Mutating a nanobody against a HicA family toxin

The target is a bacterial HicA family toxin, the toxic half of a type II toxin-antitoxin pair.

Target sequence: MARRFSRKSKDLLKALRRLGYTLHRGRGDHTKVLFIAPCADGSDFKFSFPVDRGEIPEGTFRAMLNQAGGLNEEQLLGALEGTFTETDYRALIASRTRTELLRLTMGRRFRS

Starting nanobody: EVQLVESGGGLVQAGGSLRLSCVASGIILALTATAWYRQPPGNERDWVATIVRSITRYADSVKGRFTVSRDNAKNTLYLQMNSLEPEDTATYYCWDLYAKIWGQGTLVTVSS

Co-folded model of the target and the binder:
Amino acid sequence: MARRFSRKSKDLLKALRRLGYTLHRGRGDHTKVLFIAPCADGSDFKFSFPVDRGEIPEGTFRAMLNQAGGLNEEQLLGALEGTFTETDYRALIASRTRTELLRLTMGRRFRS
Amino acid sequence: EVQLVESGGGLVQAGGSLRLSCVASGIILALTATAWYRQPPGNERDWVATIVRSITRYADSVKGRFTVSRDNAKNTLYLQMNSLEPEDTATYYCWDLYAKIWGQGTLVTVSS
Repeated sequence: MARRFSRKSKDLLKALRRLGYTLHRGRGDHTKVLFIAPCADGSDFKFSFPVDRGEIPEGTFRAMLNQAGGLNEEQLLGALEGTFTETDYRALIASRTRTELLRLTMGRRFRS
Repeated sequence: EVQLVESGGGLVQAGGSLRLSCVASGIILALTATAWYRQPPGNERDWVATIVRSITRYADSVKGRFTVSRDNAKNTLYLQMNSLEPEDTATYYCWDLYAKIWGQGTLVTVSS
């Protein structure tokens, strides 16, 4: 049975930092997150998206999971608890092709 | 110092098989992501296969013919190449996705 991740921006940013993301000041009240790691063919893939301050709406949260390369709530909880590490996350990304990652993250490009 | 040393290349007839080895030192292959690449004469290096944890991924051109595997006790990566074709003629390299280190390569020549 899957536990639910708190949709507070503070908790998400803490989890992403533990997974190796860097945080950057964005416009207004949001933080821009950044992570770069090789995917299956050895080429670097860039993960970047804004995180607004406060509670994150469910639909936006689901989009952010995809923007991070297909994370789930259990993995984010694991990041806070130390049971899903940056090394685990890098292995997840390296196990996916560039095409798979583009498919997961393309929604952000078309929405904006 | 991280080193990757390929071996097992040689001359083989079309339809034949060959097994390449990549011995690593200075890194633990079970904890990283590693790949095979190949460089045909006069061409750029092309991705062949990747292994990370228990997950393997292959370029379309080698699916079903090549198998990547890892022996953790020997810290060695293998590439089993079956049903070899003249187009498989290349220098084969192993590459660590995180350390971004190449081996020196091993030449495979497939004759018709």

Each chain is numbered sequentially, without an antibody numbering scheme. The site on the toxin combines a strand-and-loop segment from Pro38 to Asp44 with a largely helical stretch from Thr87 to Glu100, offering small side chains, exposed backbone and several acids. All structures and binding outcomes here are computed, not measured.

Each mutant is built on and compared with the working design, the best so far. Mutations always refer to the nanobody.

We begin with A33Y, R57H and L97S. In CDR1, Ala33 grazes the toxin's Ala94. In CDR2, Arg57 lies against the toxin's Ala40, hydrogen-bonds to its Ser95 backbone and forms a salt bridge with its Glu100. In CDR3, Leu97 covers the toxin's Pro38 and Gly42. The mutant is predicted to bind far worse, with no reliable pose. A mostly neutral histidine probably cannot sustain the salt bridge.

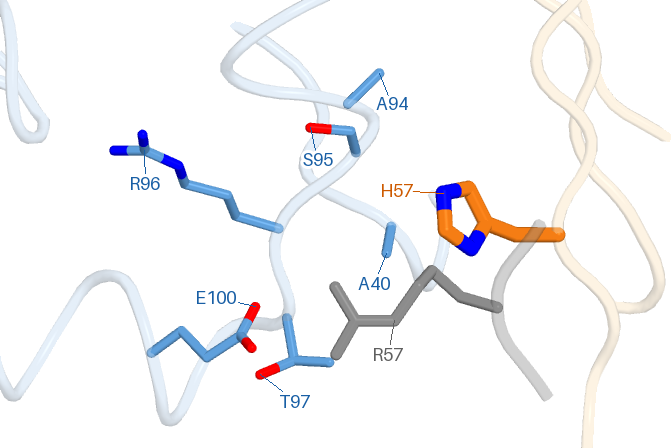
R57H near toxin Ala40, Ser95 and Glu100, with the old side chain gray, the new one orange and toxin residues blue. Each close-up shows one of several predicted models, with close polar atoms joined by dashes; only those that persist from model to model count as bonds in the text.

Next come T50L, I55L and Y98F. Thr50 hydrogen-bonds to the toxin's Ala40 backbone, and Ile55 rests on its Ser95. Tyr98 contacts the toxin's Pro38 and Arg90 and hydrogen-bonds to the backbone of Arg90 and Ala91. The calculation strongly disfavors the set and finds no dependable pose. Two hydroxyls disappear, plausibly taking their hydrogen bonds along.

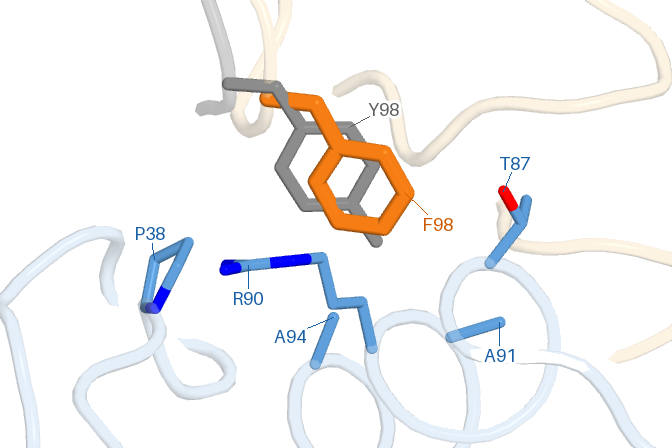
Y98F beside toxin Pro38, Arg90 and Ala91.

R53Q, R57Y and Y98I alter both CDR2 arginines and the CDR3 tyrosine. Arg53 touches the toxin's Ala91 and pairs with its Asp88, as Arg57 does with Glu100. This mutant comes out far behind in the prediction, its placement uncertain. Neither replacement for arginine is charged, so two salt bridges are presumably lost.

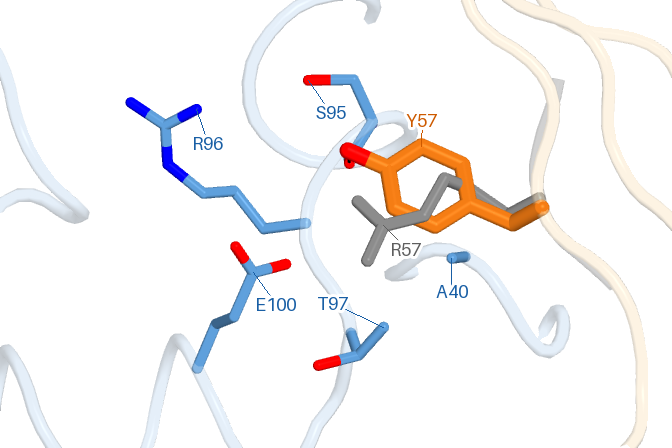
R57Y with toxin Ala40, Ser95 and Glu100.

I55L, L97I and Y98H change residues lying on the toxin's Ser95, Gly42 and Arg90, respectively. Together they are predicted to diminish binding sharply. Without a trustworthy pose the cause is unclear, but similar chemistry need not mean similar shape: leucine and isoleucine branch differently, and histidine is shorter than tyrosine.

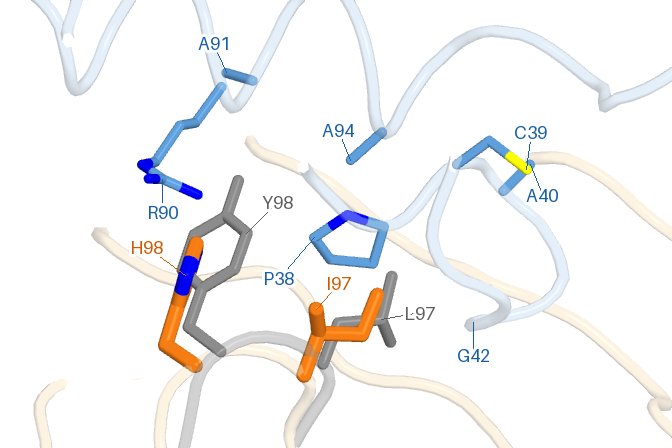
Y98H and L97I by toxin Pro38, Gly42 and Arg90.

T50F, R57S and L97S replace two neighbors of the toxin's Ala40 and the leucine over its Pro38. The combination is computed to be highly unfavorable, and no clear pose emerges. Phenylalanine may crowd the loop, while the serines offer neither charge nor much nonpolar surface.

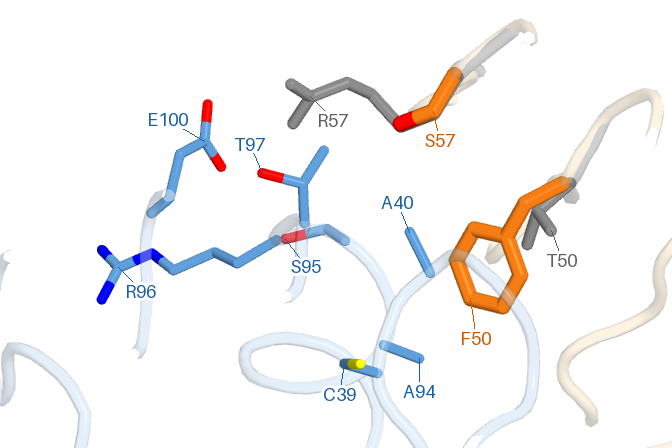
R57S and T50F near toxin Ala40, Ser95 and Glu100.

L97T and Y98E make the CDR3 pair around the toxin's Pro38 more polar. The mutant is predicted to bind much worse and cannot be placed reliably. Glutamate might seem a partner for the toxin's Arg90, but it may sit poorly beside the backbone that tyrosine bonds to.

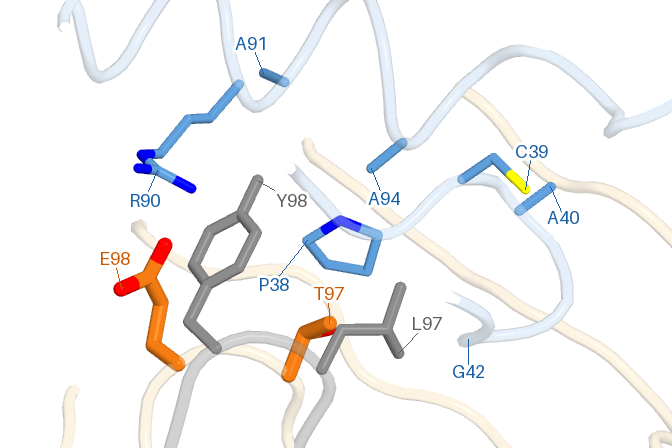
L97T and Y98E facing toxin Pro38, Gly42 and Arg90.

A33I enlarges the residue near the toxin's Ala94, and R57G removes the side chain reaching its Glu100. The pair falls far behind in the prediction, without a settled pose. Glycine cannot form the salt bridge and may loosen CDR2, though isoleucine could also clash.

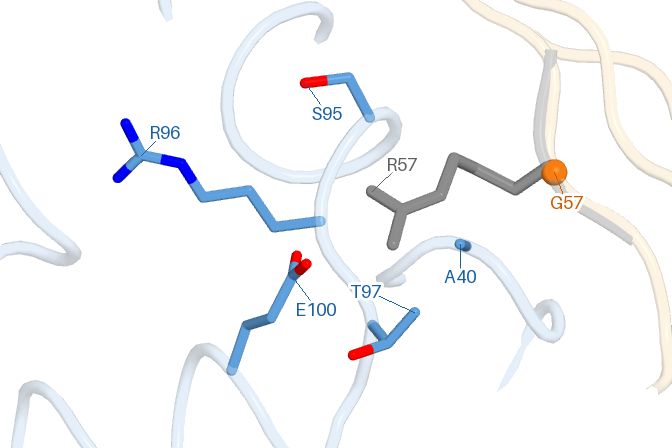
R57G near toxin Ala40, Ser95 and Glu100.

I55H, R57K and K100Q alter two contacts with the toxin's Ser95, along with Lys100, which pairs with its Asp44. They are heavily disfavored by the calculation, leaving the pose unresolved. Glutamine gives up the charge facing Asp44, and histidine may fit poorly at 55.

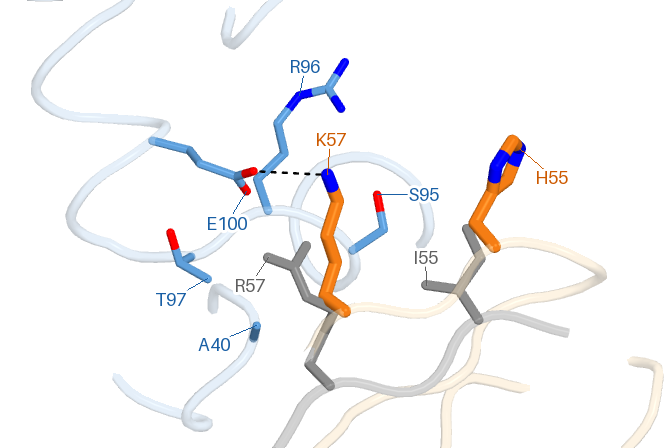
R57K and I55H by toxin Ser95, Thr97 and Glu100.

I55V and R57K revisit the two residues on the toxin's Ser95. This pair is predicted to boost binding and enters the working design. Val55 still touches Ser95. Lys57 loses the backbone hydrogen bond but keeps the Glu100 salt bridge and lies along the toxin's Ala40, Ser95 and Thr97. A closer fit with the charge preserved may explain the gain, and the previous mutant's trouble probably comes from I55H or K100Q.

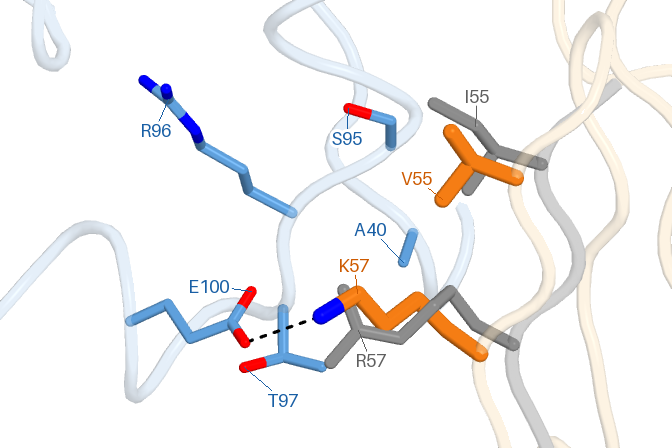
R57K and I55V by toxin Ala40, Ser95 and Glu100.

T50I and K57S replace the threonine bonded to the toxin's Ala40 and the lysine paired with its Glu100. Binding is predicted to be far worse, and the pose is uncertain. Isoleucine branches like threonine but lacks its hydroxyl, so both polar links probably go.

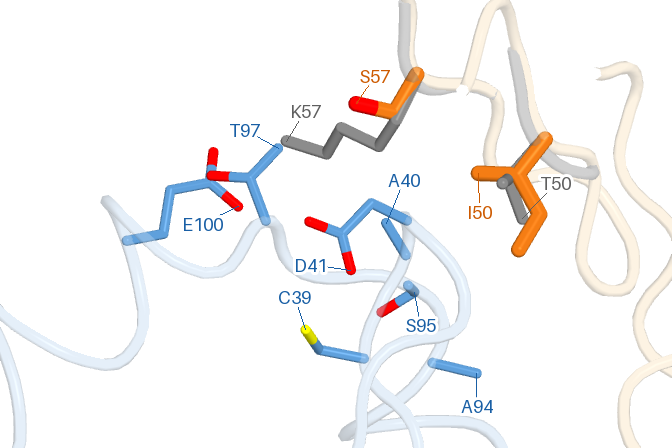
K57S and T50I near toxin Ala40, Asp41 and Glu100.

V52I, R53H and L97Q follow. Val52 nestles among the toxin's Ala91, Ala94 and Ser95, Arg53 pairs with its Asp88, and Leu97 covers its Gly42. The set is computed to be very unfavorable, with no credible pose. An extra carbon may crowd the helix, while the other mutations sacrifice charge and nonpolar contact.

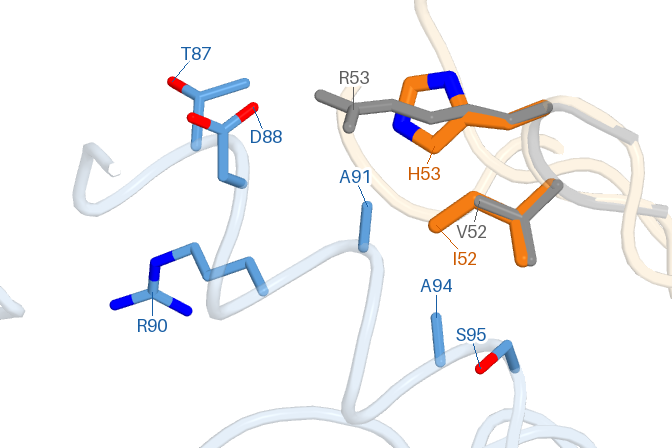
V52I and R53H against toxin Asp88, Ala91 and Ala94.

A30G and S54T change residues with no lasting toxin contact, while Y98W replaces a tyrosine that now touches the toxin's Pro38 and hydrogen-bonds to its Arg90 backbone. The mutant comes out ahead in the prediction, and all three mutations are kept. Trp98 gives up the hydrogen bond and spreads over the toxin's Thr87, Arg90 and Ala91. Its broader ring is a plausible cause, although Gly30 and Thr54, still out of contact, could influence loop shape.

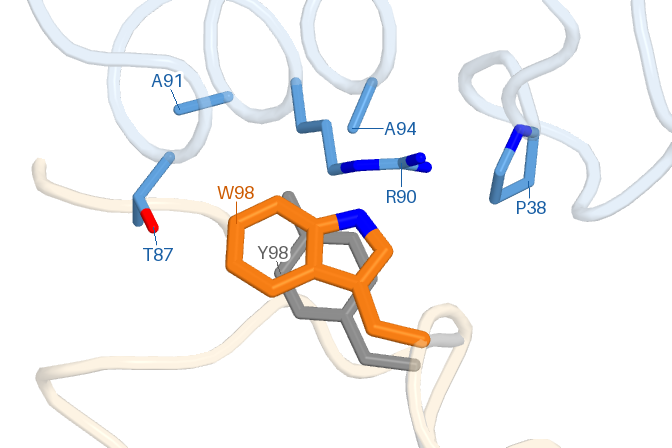
Y98W against toxin Thr87, Arg90 and Ala91.

A33I and K57F alter the light contact with the toxin's Ala94 and the salt bridge to its Glu100. They are predicted to diminish binding greatly, with no firm pose. As with tyrosine earlier, an aromatic ring seems a poor substitute for the charge at 57.

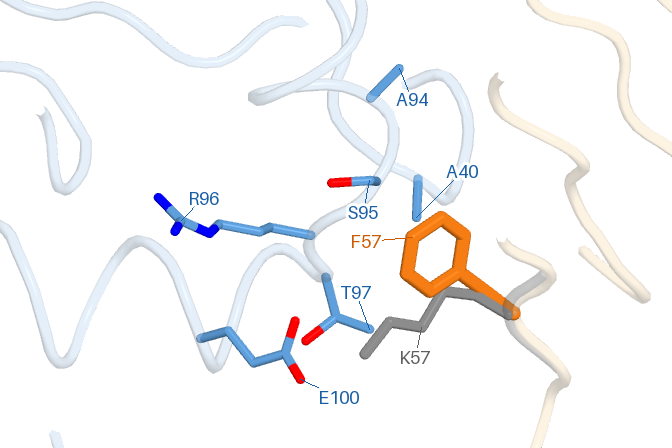
K57F near toxin Ala40, Ser95 and Glu100.

W95L and W98V remove two CDR3 tryptophans, the first without steady toxin contact, the second lying on the helix around the toxin's Arg90. The calculation strongly disfavors the pair. Leu95 stays out of contact, and Val98 reaches only Arg90. The nanobody's Arg53, Lys57 and Leu97 each lose some packing, suggesting that the whole interface shifts.

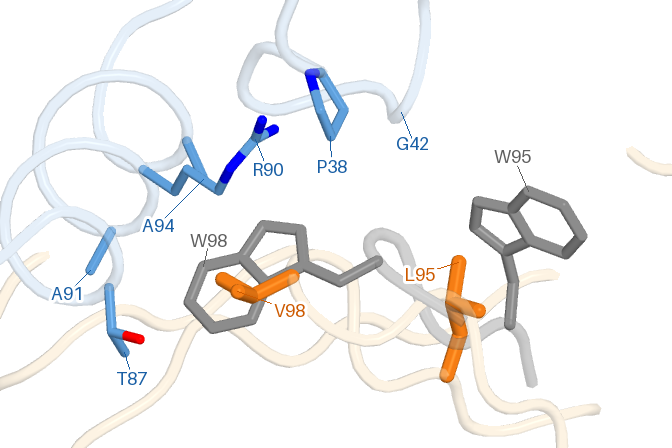
W98V and W95L with toxin Thr87, Arg90 and Ala91.

I28T, L97F and W98G change a noncontacting CDR1 residue, the leucine on the toxin's Pro38 and Gly42, and the tryptophan on its helix. Predicted binding is about the same, so the working design stands. Thr28 and Gly98 make no steady contact, and the nanobody's Val52 and Arg53 lose some packing. Phe97, however, keeps leucine's partners and adds the toxin's Ala94, so its ring may compensate for the missing tryptophan.

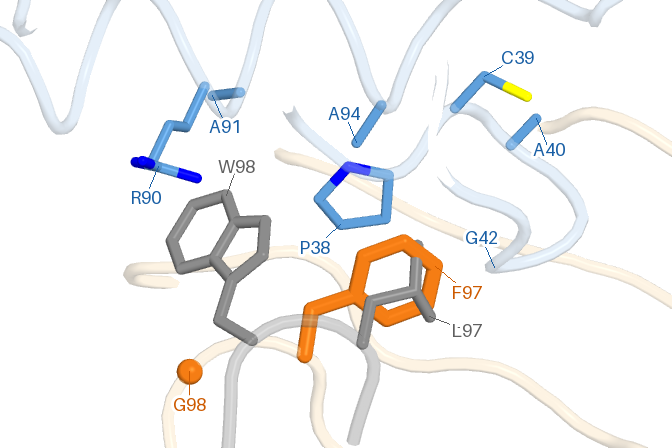
L97F and W98G by toxin Pro38, Gly42 and Ala94.

L31E in CDR1 and W95S in CDR3 replace hydrophobic residues that make no steady toxin contact. The mutant is predicted to bind better and becomes the working design. Neither new residue engages the toxin. The nanobody's framework Tyr37 gains packing on the toxin's Asp41, while Leu97 slips off its Pro38. These small shifts do not clearly explain the gain.

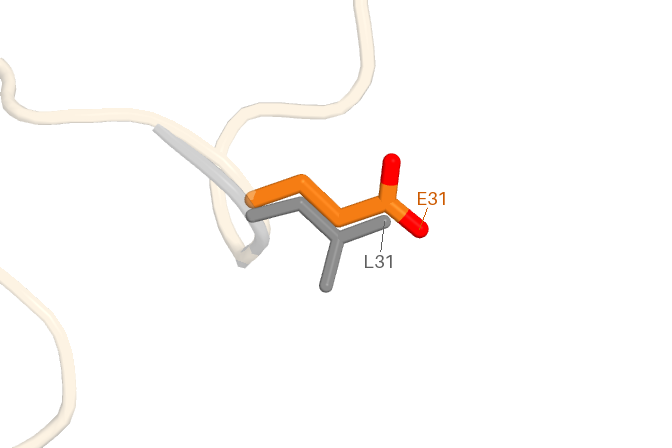
L31E, with no toxin residue close enough to draw.

R53Y, K57Y and L97R replace the partners of the toxin's Asp88 and Glu100 and the leucine on its Gly42. The mutant comes out far behind in the prediction, with no reliable pose. It likely forfeits two salt bridges while putting a charge on a nonpolar contact.

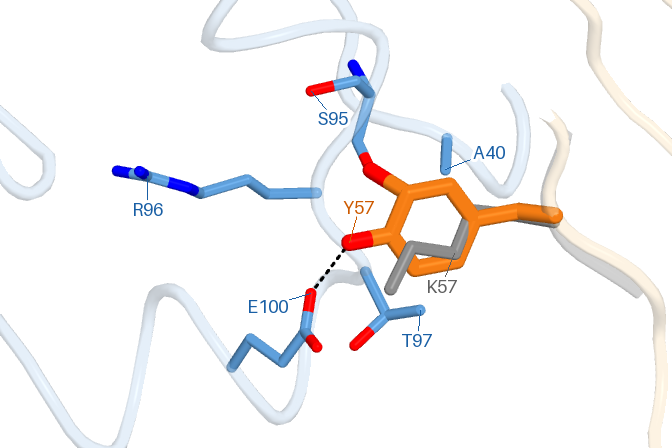
K57Y near toxin Ala40, Ser95 and Glu100.

The best design overall carries A30G, L31E, S54T, I55V, R57K, W95S and Y98W. It is predicted to bind far better than the starting nanobody, with a confidently modelled interface.

Final sequence: EVQLVESGGGLVQAGGSLRLSCVASGIILGETATAWYRQPPGNERDWVATIVRTVTKYADSVKGRFTVSRDNAKNTLYLQMNSLEPEDTATYYCSDLWAKIWGQGTLVTVSS

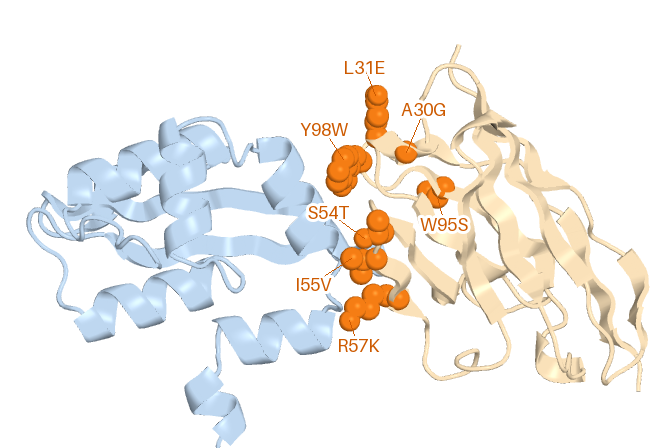
The final complex, with the toxin pale blue, the nanobody pale orange and mutated side chains as orange spheres.

Against this toxin, the predictions favor positive charges facing three acids: nanobody Arg53 for Asp88, Lys57 for Glu100 and Lys100 for Asp44. They favor keeping the nanobody's Tyr37, Trp47 and Thr50, which hydrogen-bond to the toxin's backbone at Ala40 and Asp41. Compact valines at 52 and 55 suit the toxin's helix near Ser95. CDR3 fares best with nonpolar Leu97 over the toxin's Gly42 and broad Trp98 across its Pro38, Thr87, Arg90 and Ala91, although Phe97 with Gly98 is a comparable alternative.

The predictions argue against neutralizing those charges, putting hydrophobic residues at 50, enlarging Ala33 or making position 97 polar. Because every mutant combines mutations, these preferences are inferences, best supported at 57, where every replacement other than lysine appears only in mutants predicted to bind far worse.